Interviewer: The starting design is an antibody Fv against a cytosolic protein from Peribacillus.

The target sequence is: MGFFSSFLKRFDSQVETGDHNPDDRLKTRYYKADLRKVLHEIESVLKKKGAVIGNVSAEHGELSATIKTPVNAFVVASIVTVRPFETALDFTVSTEMKRITGNYNVLADLIHSLYLEIDGKVPVIK

The starting Fv is: VH: QVQLQQSGPELVRPGASVKMSCKASGYTETLARMHWVKQRPGQALEWIGMIYTGVGGTTLNQKFRGKATLNVDKSSNTAYMQLSSLTSEDSAVYYCARRDGGLQYWGQGTTLTVSS VL: DIQMTQSPASLSASVGETVTITCRASENVFLMLTWYQQKQGKSPQLLVYNRNKLMEGVPSRFSGSGSGTQFSLKINSLQPEDFGGYFCQHNLLRRLTFGGGTKLEVK

Computed backbone of the complex, before any changes:
Amino acid sequence: MGFFSSFLKRFDSQVETGDHNPDDRLKTRYYKADLRKVLHEIESVLKKKGAVIGNVSAEHGELSATIKTPVNAFVVASIVTVRPFETALDFTVSTEMKRITGNYNVLADLIHSLYLEIDGKVPVIK
Amino acid sequence: QVQLQQSGPELVRPGASVKMSCKASGYTETLARMHWVKQRPGQALEWIGMIYTGVGGTTLNQKFRGKATLNVDKSSNTAYMQLSSLTSEDSAVYYCARRDGGLQYWGQGTTLTVSS
Amino acid sequence: DIQMTQSPASLSASVGETVTITCRASENVFLMLTWYQQKQGKSPQLLVYNRNKLMEGVPSRFSGSGSGTQFSLKINSLQPEDFGGYFCQHNLLRRLTFGGGTKLEVK
């Protein structure tokens, strides 16, 4: 990744998690629970934050929502059963808002806050 | 910089199975997600599924349920796809791709020919 | 699943012309649309992400637009190297769906 590409990433309006994401806030979380439990808790956390829930599919392990705080954003959760009672959770979050300091840290902090809320409700493996 | 090297062309008979590989290199970490895509000659790209390379969890397109099986060998940083009960409809180029924003890194493709 | 409908399926044009390819999603995908270019016999190459962000090295004659369910890729002043295949894809959910593709051929 070149210097120019790394600098421009700071202004990206979309952020996603991954196992090897260099940002610790954005590393994939794994939970000691089945998929439906994790999905239920994500939906609950989002509703508590005032999100409007969109698509919910336990069959496909997917949930979408729109949230207005701390920024107008679209949230997608992807939930994958790794093995019985081991479930991976990933997020993709995007916004159309423009910010002078860029959107990356606001979106990364949003994802991190969602993970922290879920961590308090579902046993974390890693 | 990520590089994806796929296994060579395969020529197989109907009813057989085939296993193809996609080796990732150019870094010290394992990418979280590996996608597989099918393209028949002159046809659109078709998503087969995805595997979490860290722990092996999968999501498949319903069309490929029972046809495709995705696996990963973490020690060699290599993803595998097995296609079973092959028919002429399975003749295609198969790509592995890794996502970093979009599907930014693509393998060179593995050509599968199923011939009677 | 979110279906991606791409049009036209094929398009003939001359060098120097301006062309537009469209992609329609069955559901709102917000900004999460990606365009790929695929030249004959080659792997797809990422061209545009987040509806309108050009990958490094992509000429400014390419532009993406749209949001929600309707998106376009515009190529101003076609060059010989622009002929080939073009595909859209939504990035909204992990279960990816591609458009049917557009063959851009020299007239």
């Amino acid at each position: 990744m070149g210097f120019f590409s790394s600098f421009l990433k700071r202004f990206d309006s979309q952020v996603e998690t991954g196992d090897h994401n260099p940002d610790d806030r954005l590393k994939t979380r794994y939970y000691k629970a089945d998929l439906r439990k994790v999905l239920h808790e994500i939906e609950s956390v989002l509703k508590k934050k005032g999100a409007v829930i969109g698509n919910v599919s336990a069959e496909h392990g997917e949930l979408s929502a729109t949230i207005k705080t701390p920024v107008n954003a679209f949230v997608v959760a992807s939930i994958v059963t790794v093995r019985p009672f081991e479930t991976a959770l990933d997020f993709t979050v995007s916004t159309e808002m423009k910010r002078i300091t860029g959107n990356y840290n606001v979106l990364a902090d949003l994802i991190h806050s969602l993970y922290l809320e879920i961590d308090g409700k579902v046993p974390v493996i890693k | 910089q990520v590089q994806l090297q796929q296994s060579g062309p395969e020529l197989v008979r109907p009813g057989a199975s085939v296993k193809m590989s996609c080796k990732a290199s150019g870094y010290t970490e394992t990418l979280a997600r590996m996608h597989w895509v099918k393209q028949r000659p002159g046809q659109a790209l078709e998503w087969i599924g995805m595997i979490y390379t860290g722990v092996g969890g999968t999501t498949l397109n319903q069309k490929f349920r029972g046809k495709a099986t995705l696996n990963v060998d973490k020690s060699s940083n290599t993803a595998y796809m097995q296609l079973s009960s092959l028919t002429s409809e399975d003749s295609a180029v198969y790509y592995c791709a890794r996502r970093d924003g979009g599907l930014q890194y693509w393998g060179q493709g593995t050509t599968l020919t199923v011939s009677s | 699943d979110i279906q991606m409908t791409q049009s036209p399926a094929s398009l003939s044009a001359s060098v120097g012309e301006t062309v537009t390819i469209t992609c329609r999603a069955s559901e709102n995908v917000f900004l999460m649309l990606t365009w790929y270019q695929q030249k004959q016999g080659k792997s797809p190459q990422l061209l545009v992400y987040n509806r309108n962000k050009l990958m490094e090295g992509v000429p400014s004659r390419f532009s993406g637009s749209g949001s929600g369910t309707q998106f376009s890729l515009k190529i101003n002043s076609l060059q010989p190297e622009d002929f080939g295949g073009y595909f859209c894809q939504h990035n909204l959910l992990r279960r990816l769906t591609f458009g049917g593709g557009t063959k851009l051929e020299v007239k």

How does it sit?

Designer: The structures and every effect described here come from computational prediction, not measurement. Numbering runs sequentially along each chain, without an antibody scheme.

Heavy-chain CDR-H1 lies along the target loop from Gly18 to His20. In CDR-H2, Tyr52 and Val55 cover a largely hydrophobic patch around target Tyr30, Val80 and Val82, while Arg99 of CDR-H3 pairs with target Glu16. Light-chain Phe30, Met32 and Leu92 gather around target Phe74, and CDR-L3 also reaches target His60, Glu62 and Ser78.

Interviewer: What does heavy-chain A32G do?

Designer: It is predicted to leave binding about the same. This CDR-H1 alanine rests against target Gly18 and Asp19, whereas glycine keeps no lasting contact and the pose shifts. The methyl group seems dispensable. The starting design remains the parent, the design on which further variants are built.

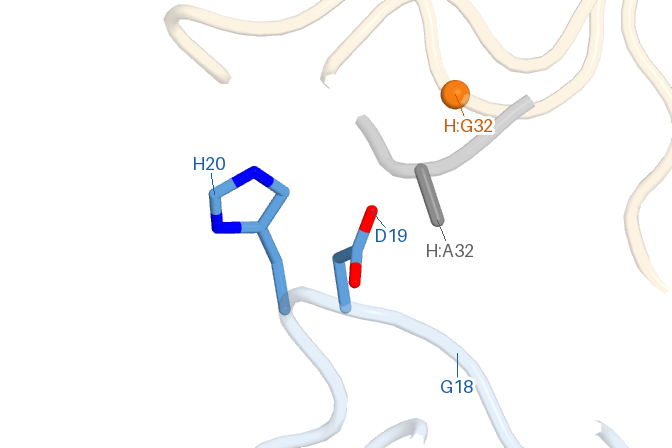
Heavy-chain A32G, with the old side chain in gray, the new in orange, and target Gly18, Asp19 and His20 in blue. The close-ups each come from a single predicted structure, whose polar contacts are dashed; the text counts only contacts that most of the models share.

Interviewer: And heavy-chain L31D with G57A?

Designer: The pair is predicted to improve binding and becomes the parent. In CDR-H2, Ala57 settles against target Val82, which glycine only grazes. In CDR-H1, Asp31 trades leucine's faint contact with target His20 for a seemingly unfavorable place near the like charge of Glu16. The pose shifts, adding hydrogen bonds from light-chain Asn50 to target Ser13 and from light-chain Arg94 to the target Ile79 backbone. Better packing may contribute, but neither mutation is isolated.

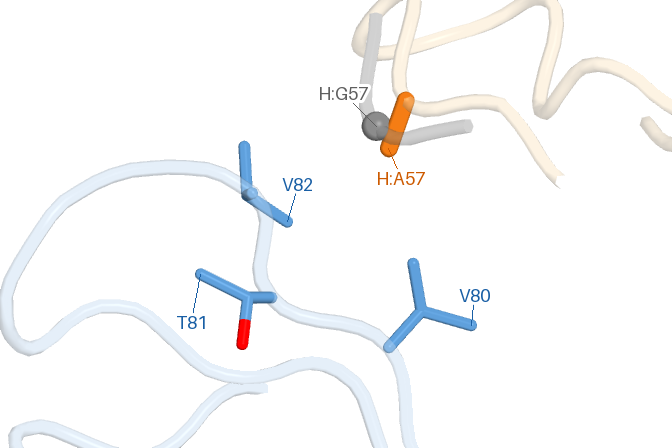
Heavy-chain G57A beside target Val80, Thr81 and Val82.

Interviewer: What about heavy-chain Y105F with light-chain F30Y?

Designer: They are predicted to be harmless, with no gain, so the parent stays. Neither residue at heavy-chain 105 holds a contact with the target. Light-chain Tyr30 keeps target Phe74 but loses Thr66, and light-chain Arg95 drops its hydrogen bond to target His60, apparently at little cost.

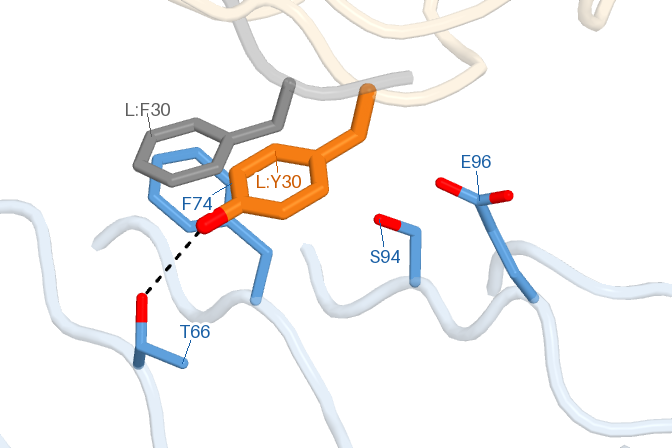
Light-chain F30Y near target Thr66 and Phe74.

Interviewer: How does heavy-chain G101Q fare with light-chain R51Y and R95L?

Designer: This variant is predicted to impair binding severely and is dropped. In the parent, light-chain Arg51 forms a salt bridge with target Glu96, and light-chain Arg95 forms one with target Glu62 while hydrogen bonding to His60. Heavy-chain Gly101 only skims target Gln14 and Glu16. Losing two charge pairs is a plausible cause, but the variant cannot be placed reliably, so its contacts are unknown.

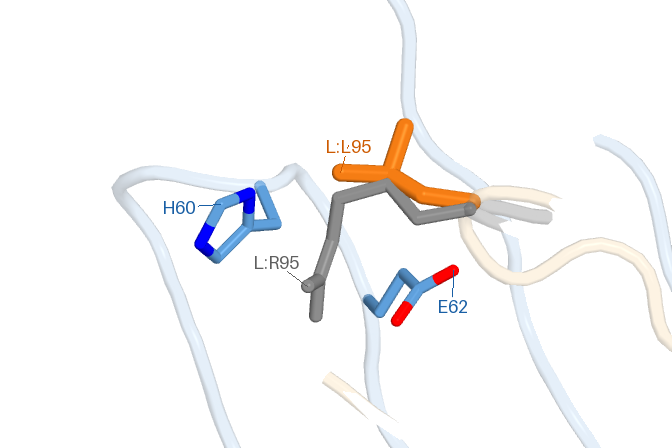
Light-chain R95L with target His60 and Glu62.

Interviewer: What happens with heavy-chain G54R and A57P?

Designer: Predicted binding is essentially unchanged, and the parent is kept. Where glycine hardly reaches target Asp19, Arg54 makes a salt bridge to it and a hydrogen bond to target Tyr30. Pro57 extends alanine's packing from target Val82 to Val80 as well. The contacts don't explain the lack of gain.

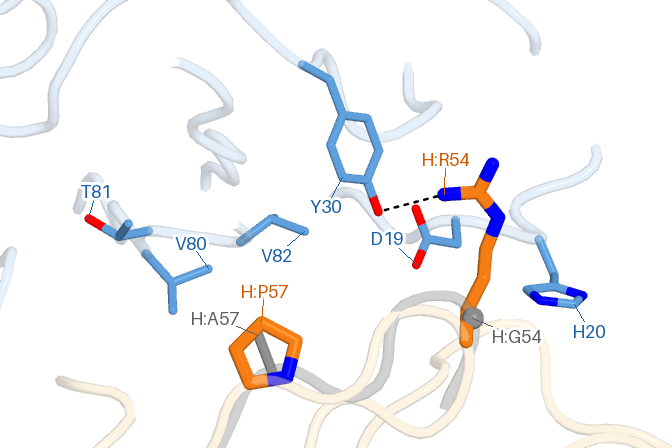
Heavy-chain G54R and A57P among target Asp19, Tyr30, Val80 and Val82.

Interviewer: And heavy-chain R99L with light-chain R95F?

Designer: Together they are predicted to diminish binding, so neither is kept. Leu99 loses the salt bridge to target Glu16. Phe95 still leans on target His60, but holds target Glu62 through a backbone hydrogen bond instead of a salt bridge. The pose shifts, and heavy-chain Arg33 takes over target Glu16, apparently without making up the loss. These acidic sites seem to prefer positive partners.

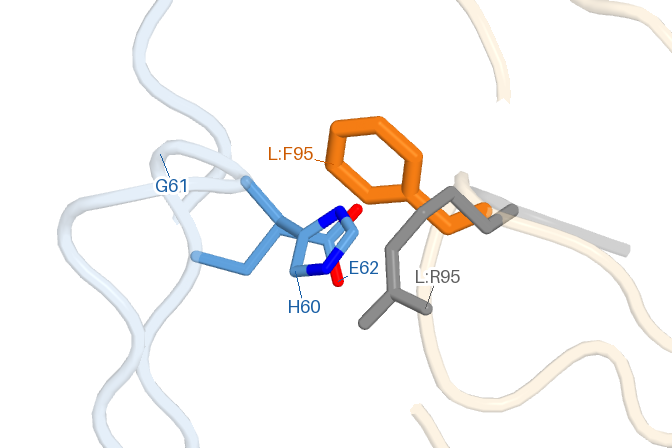
Light-chain R95F beside target His60, Gly61 and Glu62.

Interviewer: What comes of heavy-chain G101P with light-chain F30E and L31E?

Designer: They are predicted to destabilize the complex greatly and are discarded. The parent's light-chain Phe30 lies against target Thr66 and Phe74, and light-chain Leu31 against target Glu96. No dependable pose emerges for the variant. Glutamates would presumably suit neither an aromatic surface nor an acidic neighbor, and proline could distort CDR-H3.

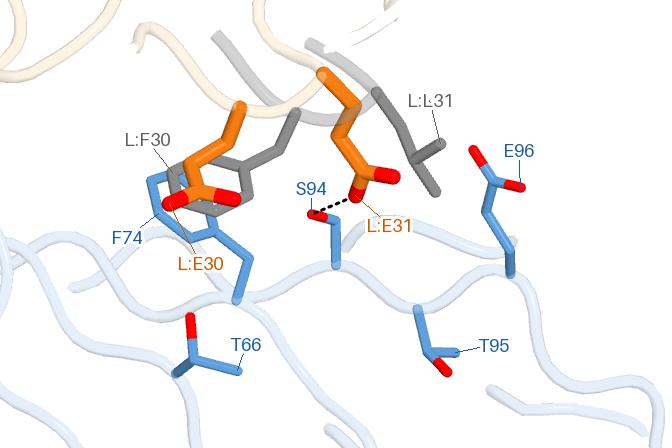
Light-chain F30E and L31E with target Thr66, Phe74 and Glu96.

Interviewer: What about heavy-chain R99K alone?

Designer: It is predicted to be harmless, though it does not displace the parent. Lysine preserves the salt bridge to target Glu16, suggesting that charge matters more here than arginine's shape. Heavy-chain Arg33 also gains bonds to target Asp90 and the Thr17 backbone.

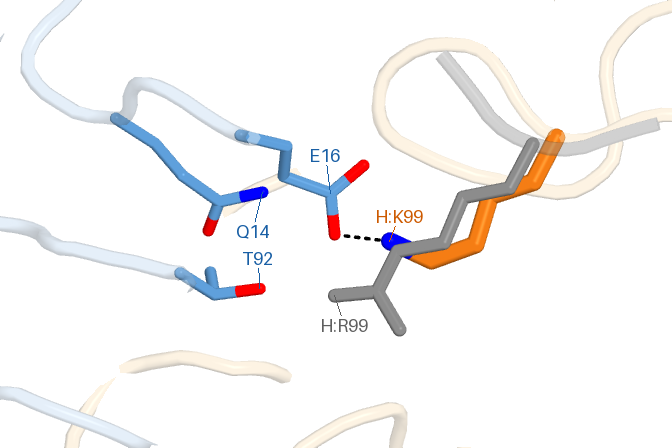
Heavy-chain R99K near target Gln14, Glu16 and Thr92.

Interviewer: And light-chain R94N alone?

Designer: This mutation is predicted to boost binding and is carried forward. The CDR-L3 arginine hydrogen bonds to the backbone of target His60 and Ile79. Asparagine bonds to the backbone of target His60 and Gly61, adds a hydrogen bond to Ser78 and fits against Glu62. Elsewhere, heavy-chain Arg33 pairs with target Asp90, and heavy-chain Tyr52 meets target Ala88. A short amide probably matches these closely spaced polar groups better than a long, charged side chain.

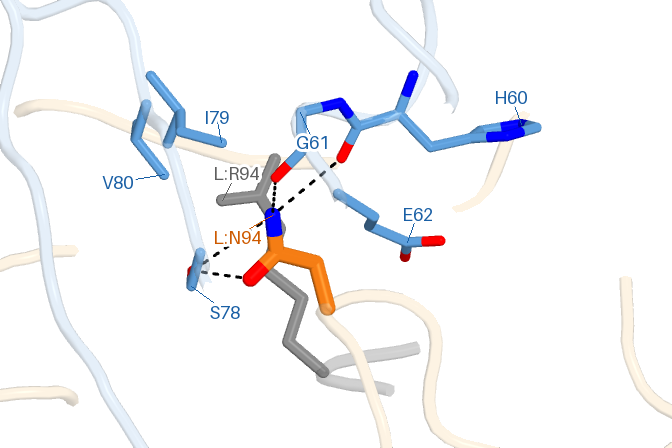
Light-chain R94N among target His60, Gly61, Glu62 and Ser78.

Interviewer: How do heavy-chain Y52N and R99Q fare?

Designer: They are predicted to be very harmful, and the parent stands. Tyr52 covers target Val80 and Ala88 and hydrogen bonds to Asp90, while Arg99 pairs with target Glu16. The variant has no trustworthy pose, but giving up hydrophobic cover and a charge pair together may be the problem.

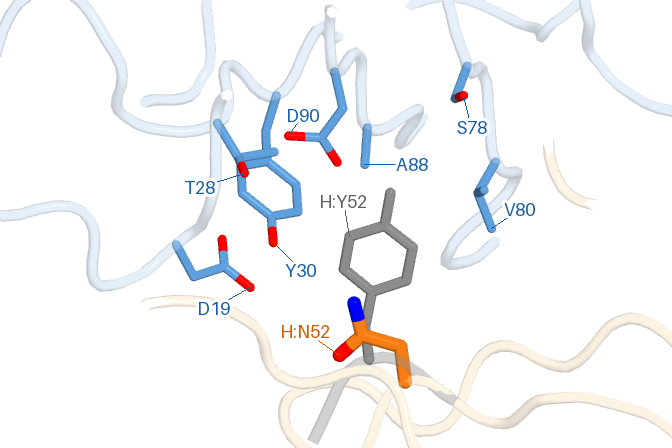
Heavy-chain Y52N with target Val80, Ala88 and Asp90.

Interviewer: What of heavy-chain T30Y, V55I and G101I?

Designer: The three are predicted to impair binding sharply and are left behind. In the parent, Thr30 brushes the loop around target His20, Val55 sits against target Tyr30 and Val82, and Gly101 makes a backbone hydrogen bond to target Glu16. Each replacement is bulkier, so crowding is possible, but with the pose unresolved no single mutation can be blamed.

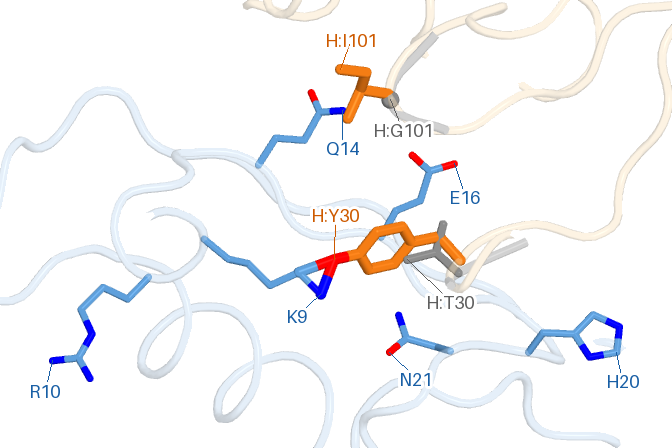
Heavy-chain T30Y and G101I with target Gln14, Glu16, His20 and Asn21.

Interviewer: And heavy-chain Y52L with G54S?

Designer: This pair is predicted to stabilize the complex and gives the new parent. Leu52 keeps target Val80 while giving up Ala88 and the hydrogen bond to Asp90. Ser54 touches and hydrogen bonds to target Asp19, where glycine has no lasting contact. Other contacts rearrange: heavy-chain Arg33 gains a bond to target Ser78, and heavy-chain Gly101 loses its bond to target Glu16. Tyrosine thus appears unnecessary at 52, though the gain belongs to the pair.

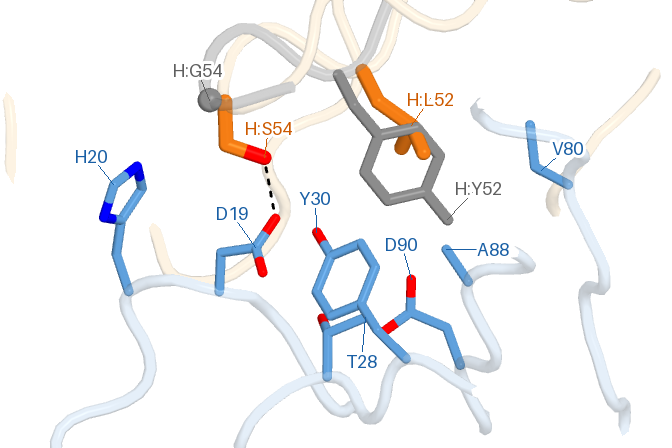
Heavy-chain Y52L and G54S near target Asp19, Val80, Ala88 and Asp90.

Interviewer: What do heavy-chain T30H and L52F do?

Designer: They are predicted to be harmful and are not retained. His30 exchanges threonine's packing against target Asn21 for a hydrogen bond to target Lys9 and a backbone bond with His20. Phe52 reaches target Ala88 as well as Val80. The interface looks richer, so the contacts do not account for the decline.

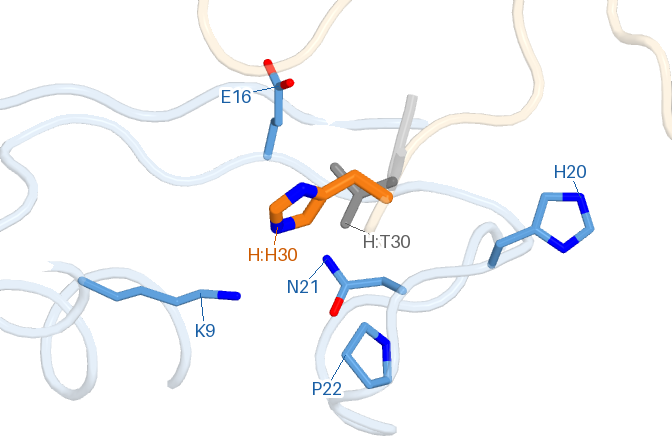
Heavy-chain T30H beside target Lys9, His20 and Asn21.

Interviewer: How about heavy-chain A32Y with light-chain L96G?

Designer: The predicted effect is neutral, so the parent stays. Ala32 only grazes target Asp19, Tyr32 finds no steady partner, and light-chain 96 has none in either form. Nearby, heavy-chain Asp31 gains target His20 while heavy-chain Thr30 loses target Asn21, changes that may offset each other.

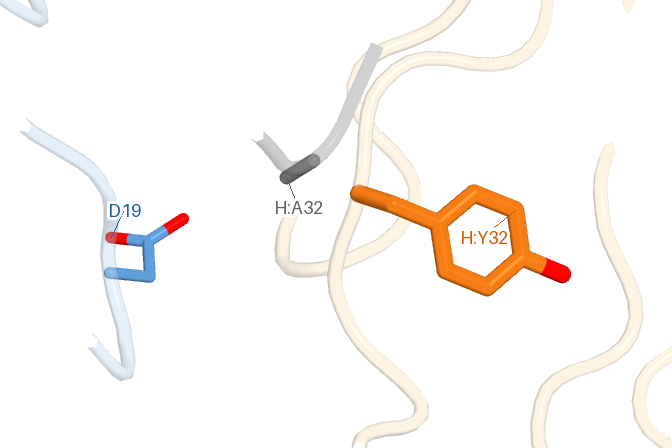
Heavy-chain A32Y with target Asp19.

Interviewer: And heavy-chain S54R with light-chain K53R?

Designer: Binding is predicted to hold level, and neither is adopted. Arg54 replaces serine's hydrogen bond to target Asp19 with a salt bridge and lies against target Tyr30. Light-chain Arg53 bonds to target Ser13 just as lysine does. Again, a variant with a charge pair at target Asp19 shows no advantage.

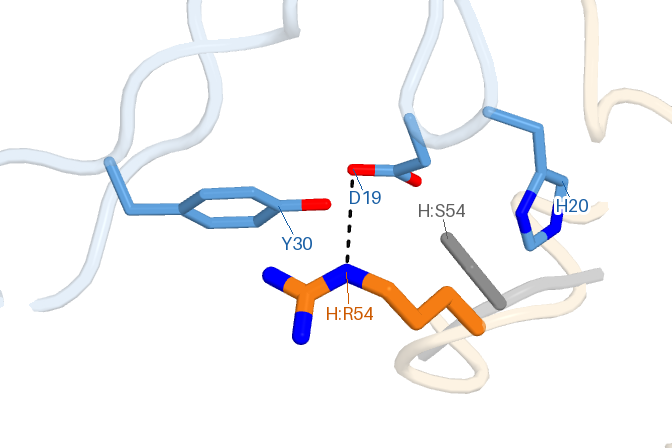
Heavy-chain S54R near target Asp19, His20 and Tyr30.

Interviewer: What happens with heavy-chain G101R plus light-chain L31I and L92T?

Designer: The combination is predicted to be helpful and becomes the parent. Light-chain Thr92 gives up leucine's contact with target Val76 but adds a hydrogen bond to Glu62. Light-chain Ile31 rests on target Phe74 rather than Glu96, a more natural partner for a hydrocarbon. Heavy-chain Arg101, like glycine, only skims target Gln14, so a large residue can be accommodated there. Heavy-chain Thr30 also gains a backbone bond with target His20. The light-chain contacts offer a plausible explanation, but no mutation is isolated.

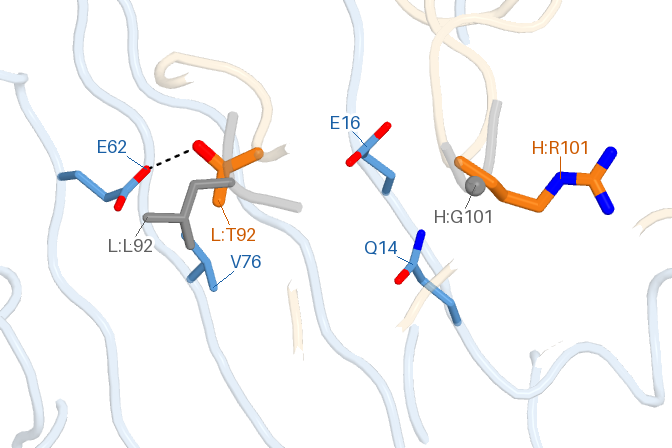
Light-chain L92T and heavy-chain G101R with target Gln14, Glu16, Glu62 and Val76.

Interviewer: What about light-chain V29I and F30G?

Designer: They are predicted to be harmless but no improvement, leaving the parent in place. Gly30 loses most of phenylalanine's contact with target Phe74, and Ile29 just reaches that ring, where valine has no steady contact. New packing of light-chain Glu27 on target Asn55 and light-chain Arg51 on target Glu96 may compensate.

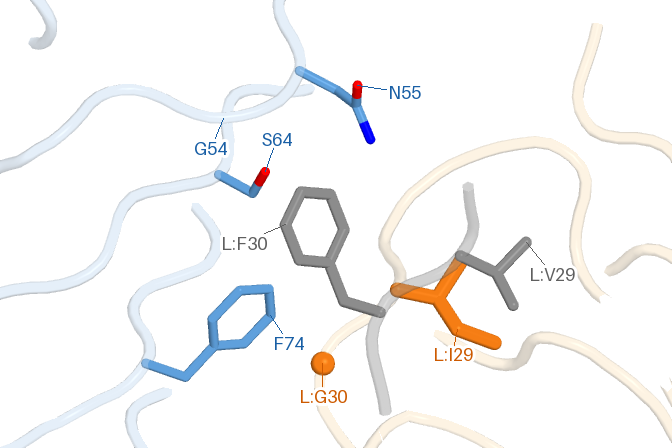
Light-chain V29I and F30G near target Asn55 and Phe74.

Interviewer: Which design comes out best overall?

Designer: The one carrying heavy-chain L31D, Y52L, G54S, G57A and G101R with light-chain L31I, L92T and R94N. It is predicted to bind far better than the start, and its interface is modelled with confidence.

Its sequence is: VH: QVQLQQSGPELVRPGASVKMSCKASGYTETDARMHWVKQRPGQALEWIGMILTSVGATTLNQKFRGKATLNVDKSSNTAYMQLSSLTSEDSAVYYCARRDRGLQYWGQGTTLTVSS VL: DIQMTQSPASLSASVGETVTITCRASENVFIMLTWYQQKQGKSPQLLVYNRNKLMEGVPSRFSGSGSGTQFSLKINSLQPEDFGGYFCQHNTLNRLTFGGGTKLEVK

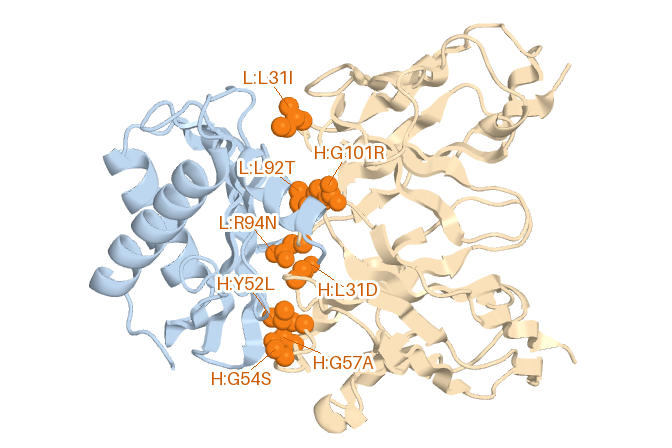
The whole final complex, with the target in pale blue, the binder in pale orange and the side chains that differ from the start as orange spheres.

Interviewer: What does this target want from a binder?

Designer: The predictions favor positive partners for several of its acids: heavy-chain Arg99 or lysine at target Glu16, heavy-chain Arg33 at target Asp90, light-chain Arg51 at target Glu96, and light-chain Arg95 beside target His60 and Glu62.

They also favor short polar side chains. The clearest case is light-chain Asn94, bonding to the target backbone around His60 and Gly61. Light-chain Thr92 at target Glu62 and heavy-chain Ser54 at target Asp19 fit the pattern, though each arrives with other mutations.

Modest hydrophobic residues at heavy-chain 52, 55 and 57 suit the area around target Val80 and Val82. Light-chain Ile31 and Met32 cover target Phe74, where light-chain Phe30 appears dispensable.

The predictions disfavor combinations that strip the positive charges, put glutamates at light-chain 30 and 31, or enlarge residues in all three heavy-chain loops at once. Extra contacts alone are no assurance of better predicted binding.